Interviewer: The target is a SnoaL-like domain-containing protein from Actinomycetota: MTTQLSPAVDHFLAAVEAAEIDGCNVWSPDAVVDATVPNWRFHISGQDAIRAEYAKWFADPGTFEQLRRLPTEDGEVVEYTLAWTEDGVSHAAHHIHLLTVERGLIVADTVVCGGRWPASLLAEMARSA

The starting design is a 63-residue minibinder: SMTPEEIAAINERFARRTIRKAIAAGGKPIGRVVAAFFRRVFELRQSPLSIAALDRLIERYLS

Backbone model:
């Protein structure tokens, strides 16, 4: 049996890009997010709480840059830079998700947020490339 | 405010936990993807002590 990309993850990524997380139903009722952010780590249990938190993370429509999806036995690894504009200021965030999918729903998401990158940092990175 | 050494210790713990989960999910190849992600993050944050800690994790779990 070969591993495959998941429709639930397709729908999650589409909802992130469109800022439509509020209507996104890709999680099992008992799903868990294990989140690491620059200075903190926390867990979120249950699809309603996950939707509420991710609606804050992904509140603005964006564009994926450097999106990479790698199927695993139990789901996917997804890595991307998400770029968006907030109050006229360009931003980006770099995330990696370790996603477990069961019966067509995301049941676990280990996510690392590398932090938000304002436009000045993005310009600096482009000059250093 | 934290010292660079305290930051690196926290970053090592976070990276180790995530790399081990990645290896459990898809083996060393997936572990290396996660390690590369952390290297990029630590480079952007200009944290050479975190990069050194990451290099030790790579040797221990991914060599």
């Amino acid at each position: 049996m070969t591993t495959q990309l998941s429709p639930a993850v397709d729908h999650f990524l589409a909802a992130v890009e469109a800022a439509e997380i509020d209507g996104c139903n890709v999680w099992s009722p008992d799903a868990v997010v294990d989140a690491t952010v620059p200075n903190w780590r926390f867990h979120i249990s249950g699809q309603d709480a996950i939707r509420a938190e991710y609606a804050k993370w992904f509140a603005d429509p964006g564009t994926f840059e450097q999106l990479r999806r790698l199927p695993t036995e139990d789901g996917e690894v997804v890595e991307y830079t998400l770029a968006w504009t907030e109050d006229g200021v360009s931003h980006a965030a770099h995330h990696i998700h370790l996603l477990t999918v069961e019966r067509g729903l995301i049941v676990a998401d280990t996510v690392v947020c590398g932090g938000r990158w304002p436009a000045s940092l993005l310009a600096e990175m482009a000059r250093s490339a | 405010s934290m010292t660079p050494e305290e930051i690196a210790a926290i970053n090592e713990r976070f990276a180790r936990r995530t790399i081990r989960k990645a290896i459990a999910a898809g083996g060393k190849p997936i572990g290396r993807v996660v390690a590369a992600f952390f290297r990029r993050v630590f480079e952007l944050r200009q944290s050479p002590l975190s990069i050194a800690a990451l290099d030790r994790l790579i040797e221990r779990y991914l060599s």

Where do they meet?

Designer: Two binder helices lie against the target's strands and nearby loops, where hydrophobic I96, L98 and V112 sit among charged D34, R41 and E79. All structures and binding effects here are predictions, not measurements. Each mutant carries swaps in the binder and is compared with the template, the best design so far.

Interviewer: F37, in helix 2, rests against target E79, H94, H95, I96 and V112. What does F37L do?

Designer: Predicted binding is sharply reduced, and no reliable pose emerges. Leucine probably cannot fill the space the ring occupies.

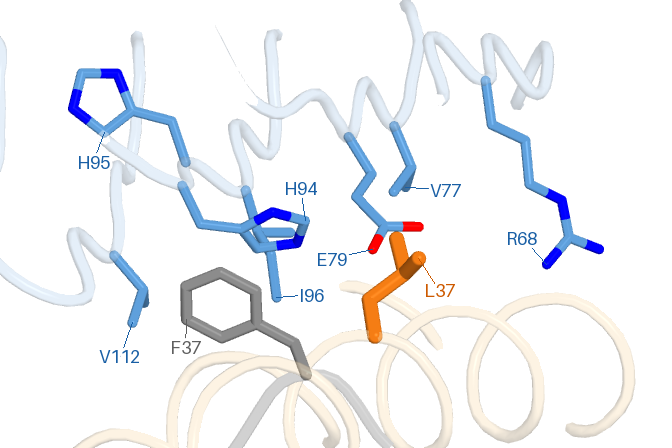
F37L, with the old side chain gray, the new one orange, and target residues including E79, H94 and I96 blue. Here and below, any dashes link polar atoms that lie close in one sampled model; only those that persist from model to model count as bonds in the text.

Interviewer: V33 touches target L70, while R40 meets target H94 and hydrogen-bonds to Q66. What about V33L/R40H?

Designer: The pair is expected to hurt badly. L33 shifts to target I96, H40 has no lasting partner, and binder I30 loses target L70. Either swap could be responsible.

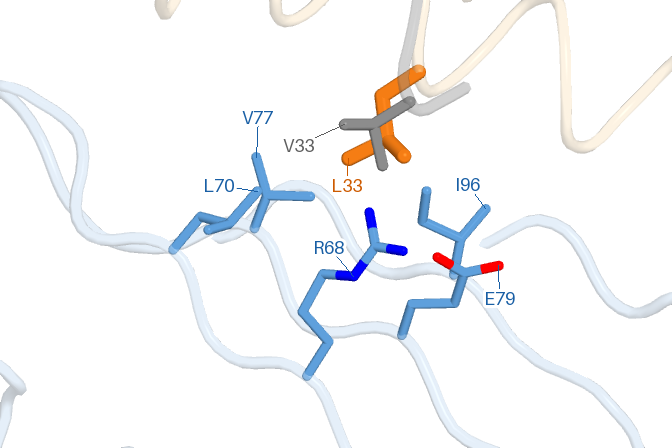
V33L beside target L70, V77 and I96.

Interviewer: And I30W/R45D? I30 contacts target L70, T72 and V77; R45 touches target P38 and hydrogen-bonds to the G114 backbone.

Designer: Together they are predicted to destabilize the complex greatly, leaving its arrangement uncertain. Tryptophan may crowd the strands, or aspartate may forfeit the backbone bond.

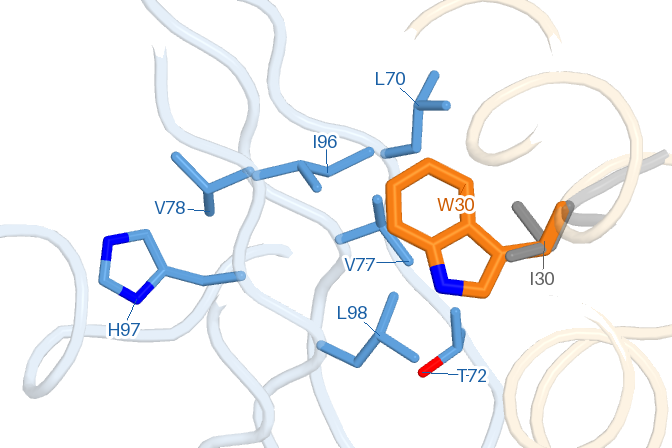
I30W, laid onto the template's pose, near target L70, T72 and V77.

Interviewer: What about R40I alone, replacing the arginine at target Q66 and H94?

Designer: Predicted binding falls steeply, with no dependable pose. A branched hydrophobic side chain may suit this polar spot poorly.

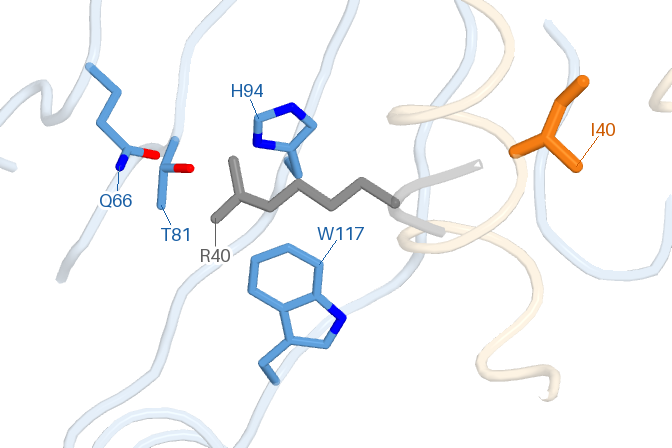
R40I, laid onto the template's pose, near target Q66 and H94.

Interviewer: In helix 1, K21 forms a salt bridge with target D34 and touches T110. How does K21E fare?

Designer: It is expected to hurt greatly. E21 hydrogen-bonds to target T110 and touches L98, but its negative charge lies near D34, so repulsion probably replaces attraction.

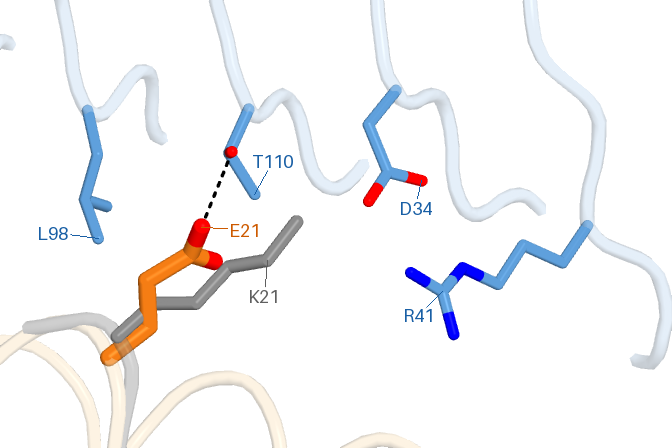
K21E beside target D34, L98 and T110.

Interviewer: And K21G, at the same salt bridge?

Designer: Predicted binding is much reduced, and the binder cannot be placed reliably. Glycine offers target D34 no partner and may also loosen the helix.

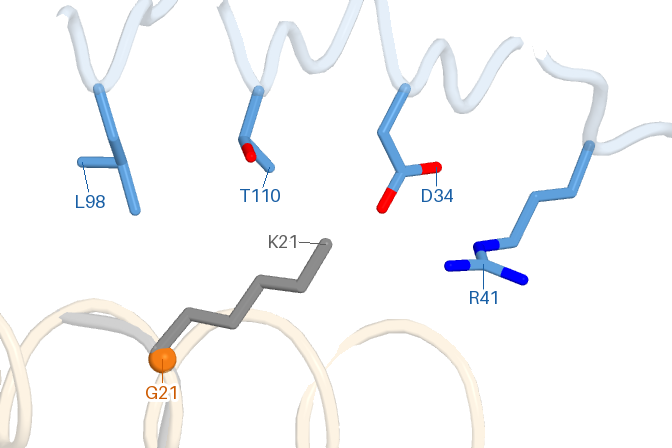
K21G, laid onto the template's pose, near target D34 and T110.

Interviewer: S47 sits in a loop without consistent target contact. What does S47D do?

Designer: It is expected to help, and joins the template. D47 has no regular partner either, so the contacts don't explain the gain.

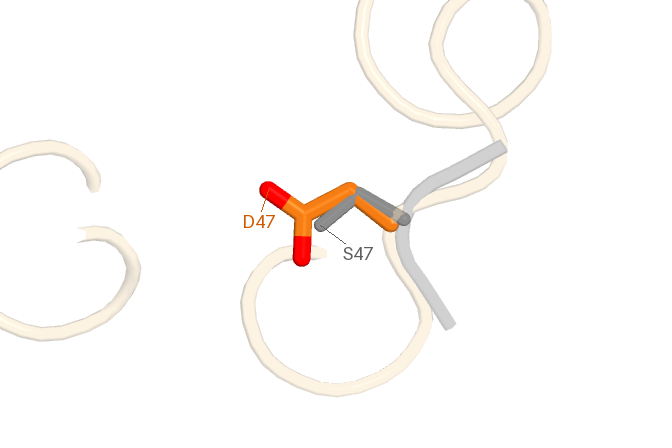
S47D, with no target residue close enough to draw.

Interviewer: F14, in helix 1, lies against target T36, N39, W40 and R41. What about F14N?

Designer: Predicted binding is improved, and the swap is kept. N14 retains target T36 and R41, while binder I10 picks up target N39. A smaller, polar side chain may fit this largely polar patch better.

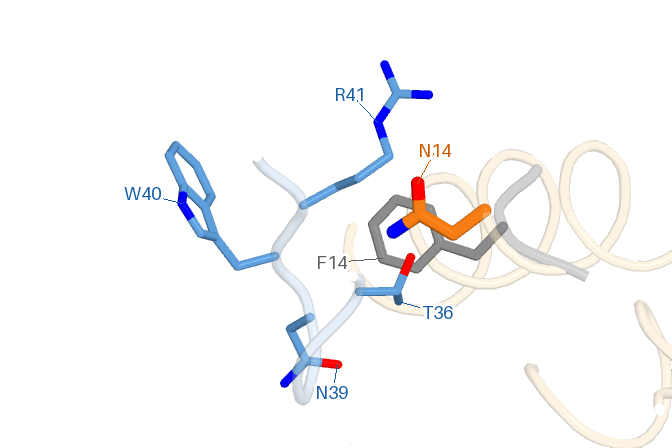
F14N beside target T36, N39, W40 and R41.

Interviewer: K21 now pairs with target D34 and hydrogen-bonds to T110. How does K21Y compare?

Designer: It is predicted to destabilize the complex. Tyrosine leans on target L98 and T110, but that packing apparently cannot repay the lost salt bridge and hydrogen bond.

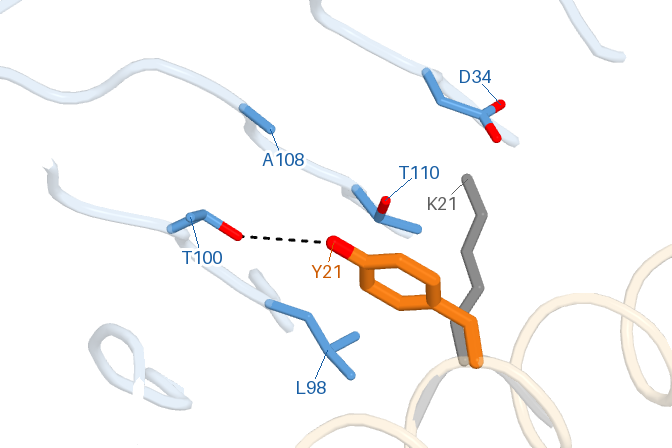
K21Y beside target D34, L98 and T110.

Interviewer: In this template, I30 touches target L70 and V77, and R40 forms a salt bridge with target E79. What of I30K/R40N?

Designer: Predicted binding drops sharply, without a trustworthy pose. Lysine may be ill-suited to the hydrophobic patch, or asparagine too short for its site; their effects can't be separated.

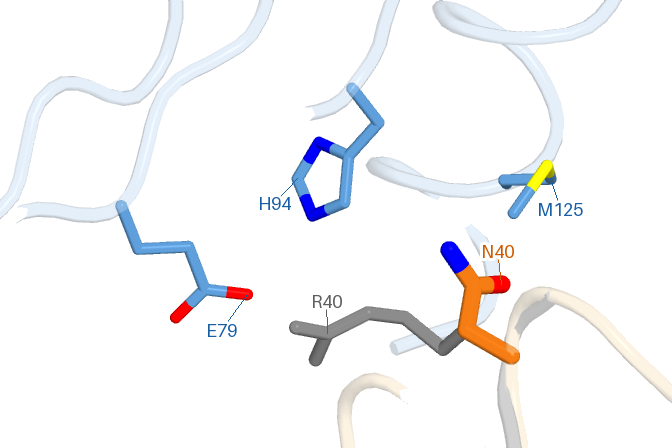
R40N, laid onto the template's pose, near target E79, H94 and M125.

Interviewer: What does N14I do, where asparagine meets target T36 and R41?

Designer: It is expected to hurt. I14 keeps only T36, and binder I10 and A22 lose target N39 and L98, respectively. Asparagine outperforms both hydrophobic residues, suggesting that polarity or compactness matters here.

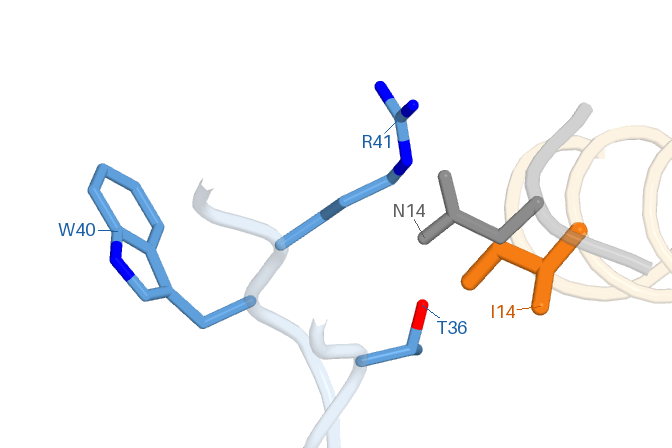
N14I beside target T36, W40 and R41.

Interviewer: M2, in the opening loop, just grazes target N39. And M2R?

Designer: Predicted binding is essentially unchanged, so methionine stays. R2 hydrogen-bonds to the backbone of target N39, but a bond from a presumably mobile chain end may be worth little.

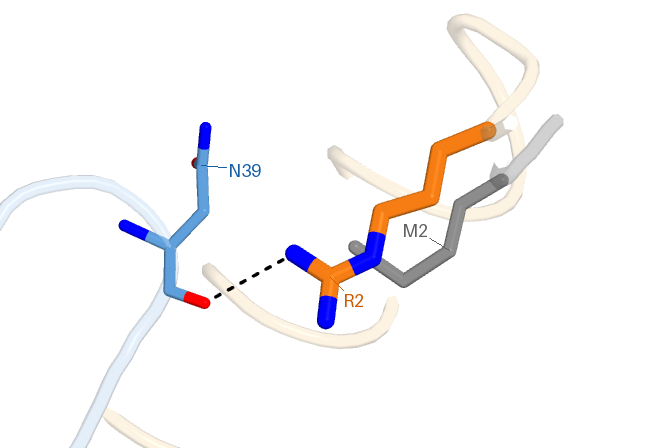
M2R beside target N39.

Interviewer: What about K21R, replacing the lysine that bonds with target D34 and T110?

Designer: It is expected to make little difference, and lysine remains. Arginine preserves both bonds, though it lies near positively charged target R41. Across these swaps, a positive charge reaching D34 seems to be what counts.

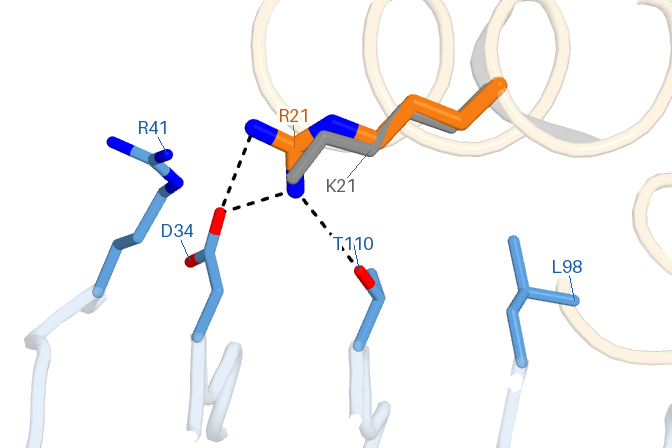
K21R beside target D34, R41 and T110.

Interviewer: A22 in helix 1 contacts target L98, and F38 in helix 2 contacts target V112. How does A22G/F38V fare?

Designer: Predicted binding stays about level, and the template stands. G22 only brushes L98 and V38 has no steady partner, but binder V34 now meets target L98, perhaps compensating.

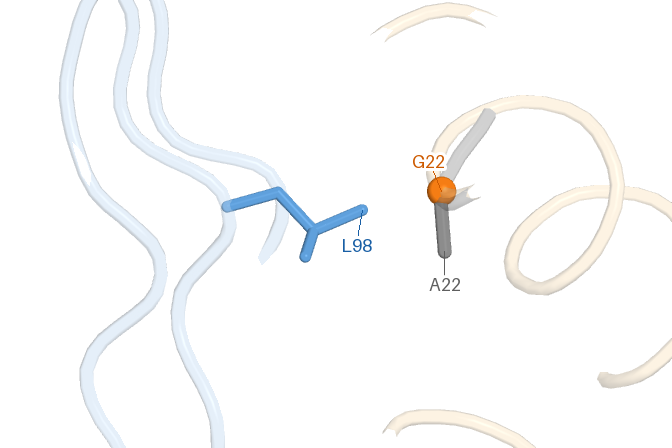
A22G beside target L98.

Interviewer: And A25N/F38W? A25, in helix 1, skims target T72 and E73, while F38 rests on target V112.

Designer: That mutant is predicted to destabilize the complex severely. N25 makes only glancing contacts, while W38 reaches target T36 as well as V112. Binder N14, V33 and F37 lose target R41, L70 and E79, respectively. Despite new contacts elsewhere, the pair may push the helices out of position.

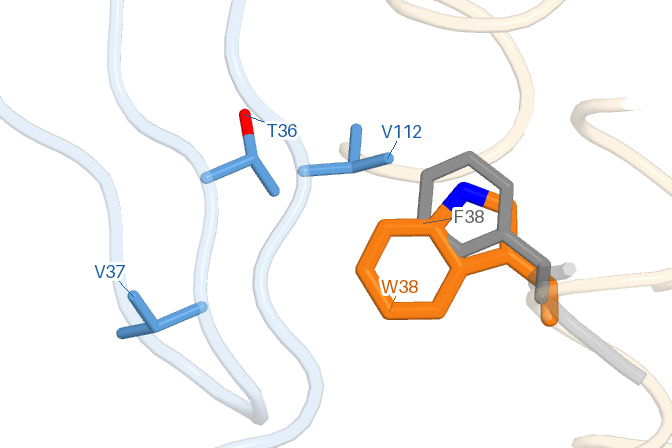
F38W beside target T36, V37 and V112.

Interviewer: What does R40Q do at the salt bridge with target E79?

Designer: Predicted binding is about the same, so arginine stays. Q40 only lightly touches target E79 and H94, suggesting the bridge is dispensable. Given the isoleucine result, length and polarity may matter more than charge.

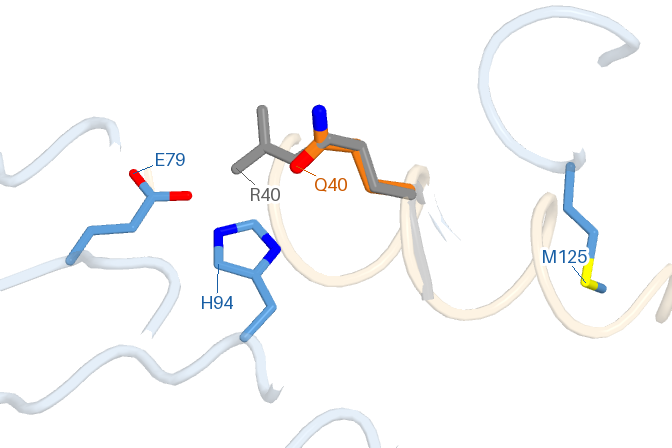
R40Q beside target E79, H94 and M125.

Interviewer: What about A22G/A25K, where A22 meets target L98 and A25 skims target T72 and E73?

Designer: The pair is predicted to stabilize the complex, and both enter the template. G22 hardly reaches L98. K25 lies along target T72, V77, L98 and L99, forms a salt bridge with D74, and hydrogen-bonds to T100 and the L99 backbone. Lysine's long stem and charged tip plausibly suit this mixed surface, though neither swap appears alone.

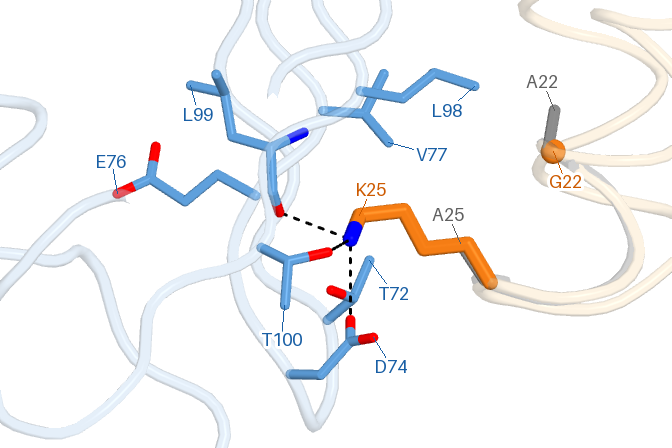
A22G/A25K beside target T72, D74, L98, L99 and T100.

Interviewer: F37 still sits among target E79, H94, H95, I96 and V112. How does F37N compare?

Designer: Predicted binding is greatly reduced. N37 hydrogen-bonds to target E79 and H94 and touches I96, but binder R40 and R45 lose their hydrogen bonds. The new polar bonds apparently cannot replace the ring's broad packing.

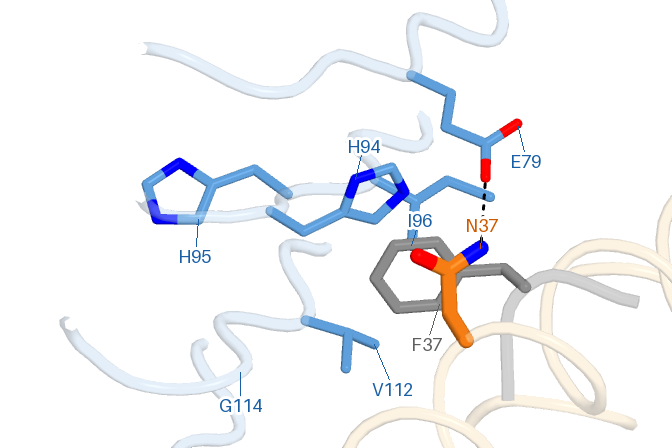
F37N beside target E79, H94, I96 and V112.

Interviewer: And F37Y/R40Y, changing that ring and the arginine now bonded to target Q66?

Designer: It is expected to hurt severely, and no credible pose results. The added hydroxyl at 37 may not fit, or a ring at 40 may be too bulky.

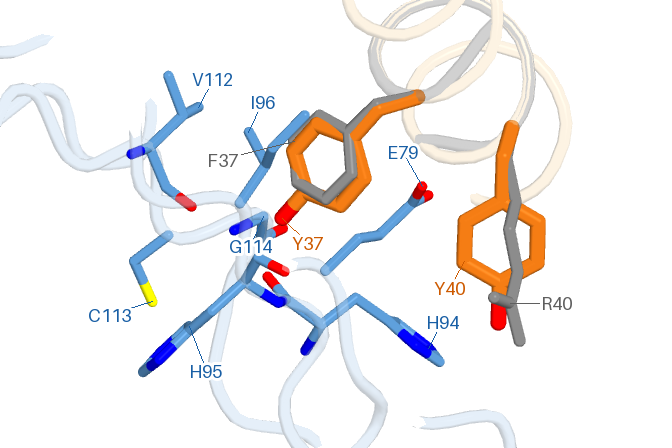
F37Y/R40Y, laid onto the template's pose, near target E79, H94, I96 and V112.

Interviewer: Which design comes out best overall?

Designer: The one carrying F14N/A22G/A25K/S47D, with a confidently modelled interface and predicted binding far improved over the start: SMTPEEIAAINERNARRTIRKGIAKGGKPIGRVVAAFFRRVFELRQDPLSIAALDRLIERYLS

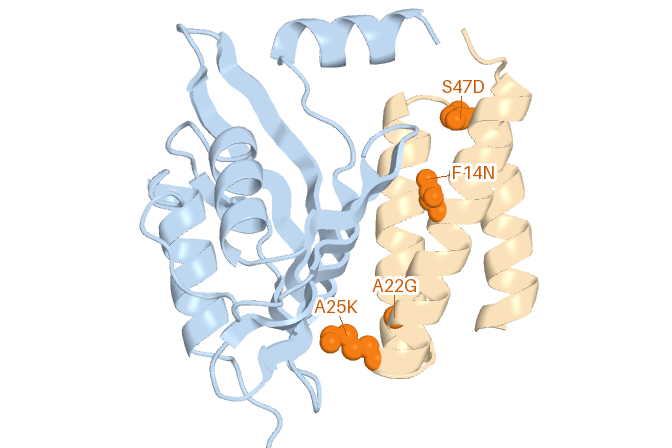
The final complex, with the target pale blue, the binder pale orange, and side chains that differ from the start as orange spheres.

Interviewer: So what does this target want from a binder?

Designer: On helix 2, the predictions favor phenylalanine at 37, against target H94, I96 and V112, and a long polar residue, arginine or glutamine, at 40. Binder I30 and V33 cover target V77 and L70, and R45 bonds to the target's G114 backbone, although the evidence for keeping those three comes only from paired swaps.

On helix 1, they favor compact, polar asparagine at 14, lysine or arginine at 21 facing target D34, and lysine at 25 reaching target D74, together with glycine at 22. Aspartate at loop position 47 is favored without an evident contact.

They argue against shrinking F37, removing or reversing the charge at 21, placing isoleucine at 14 or 40, and combining asparagine at 25 with tryptophan at 38. An extra hydrogen bond is not expected to make up for lost central packing or a mismatched charge.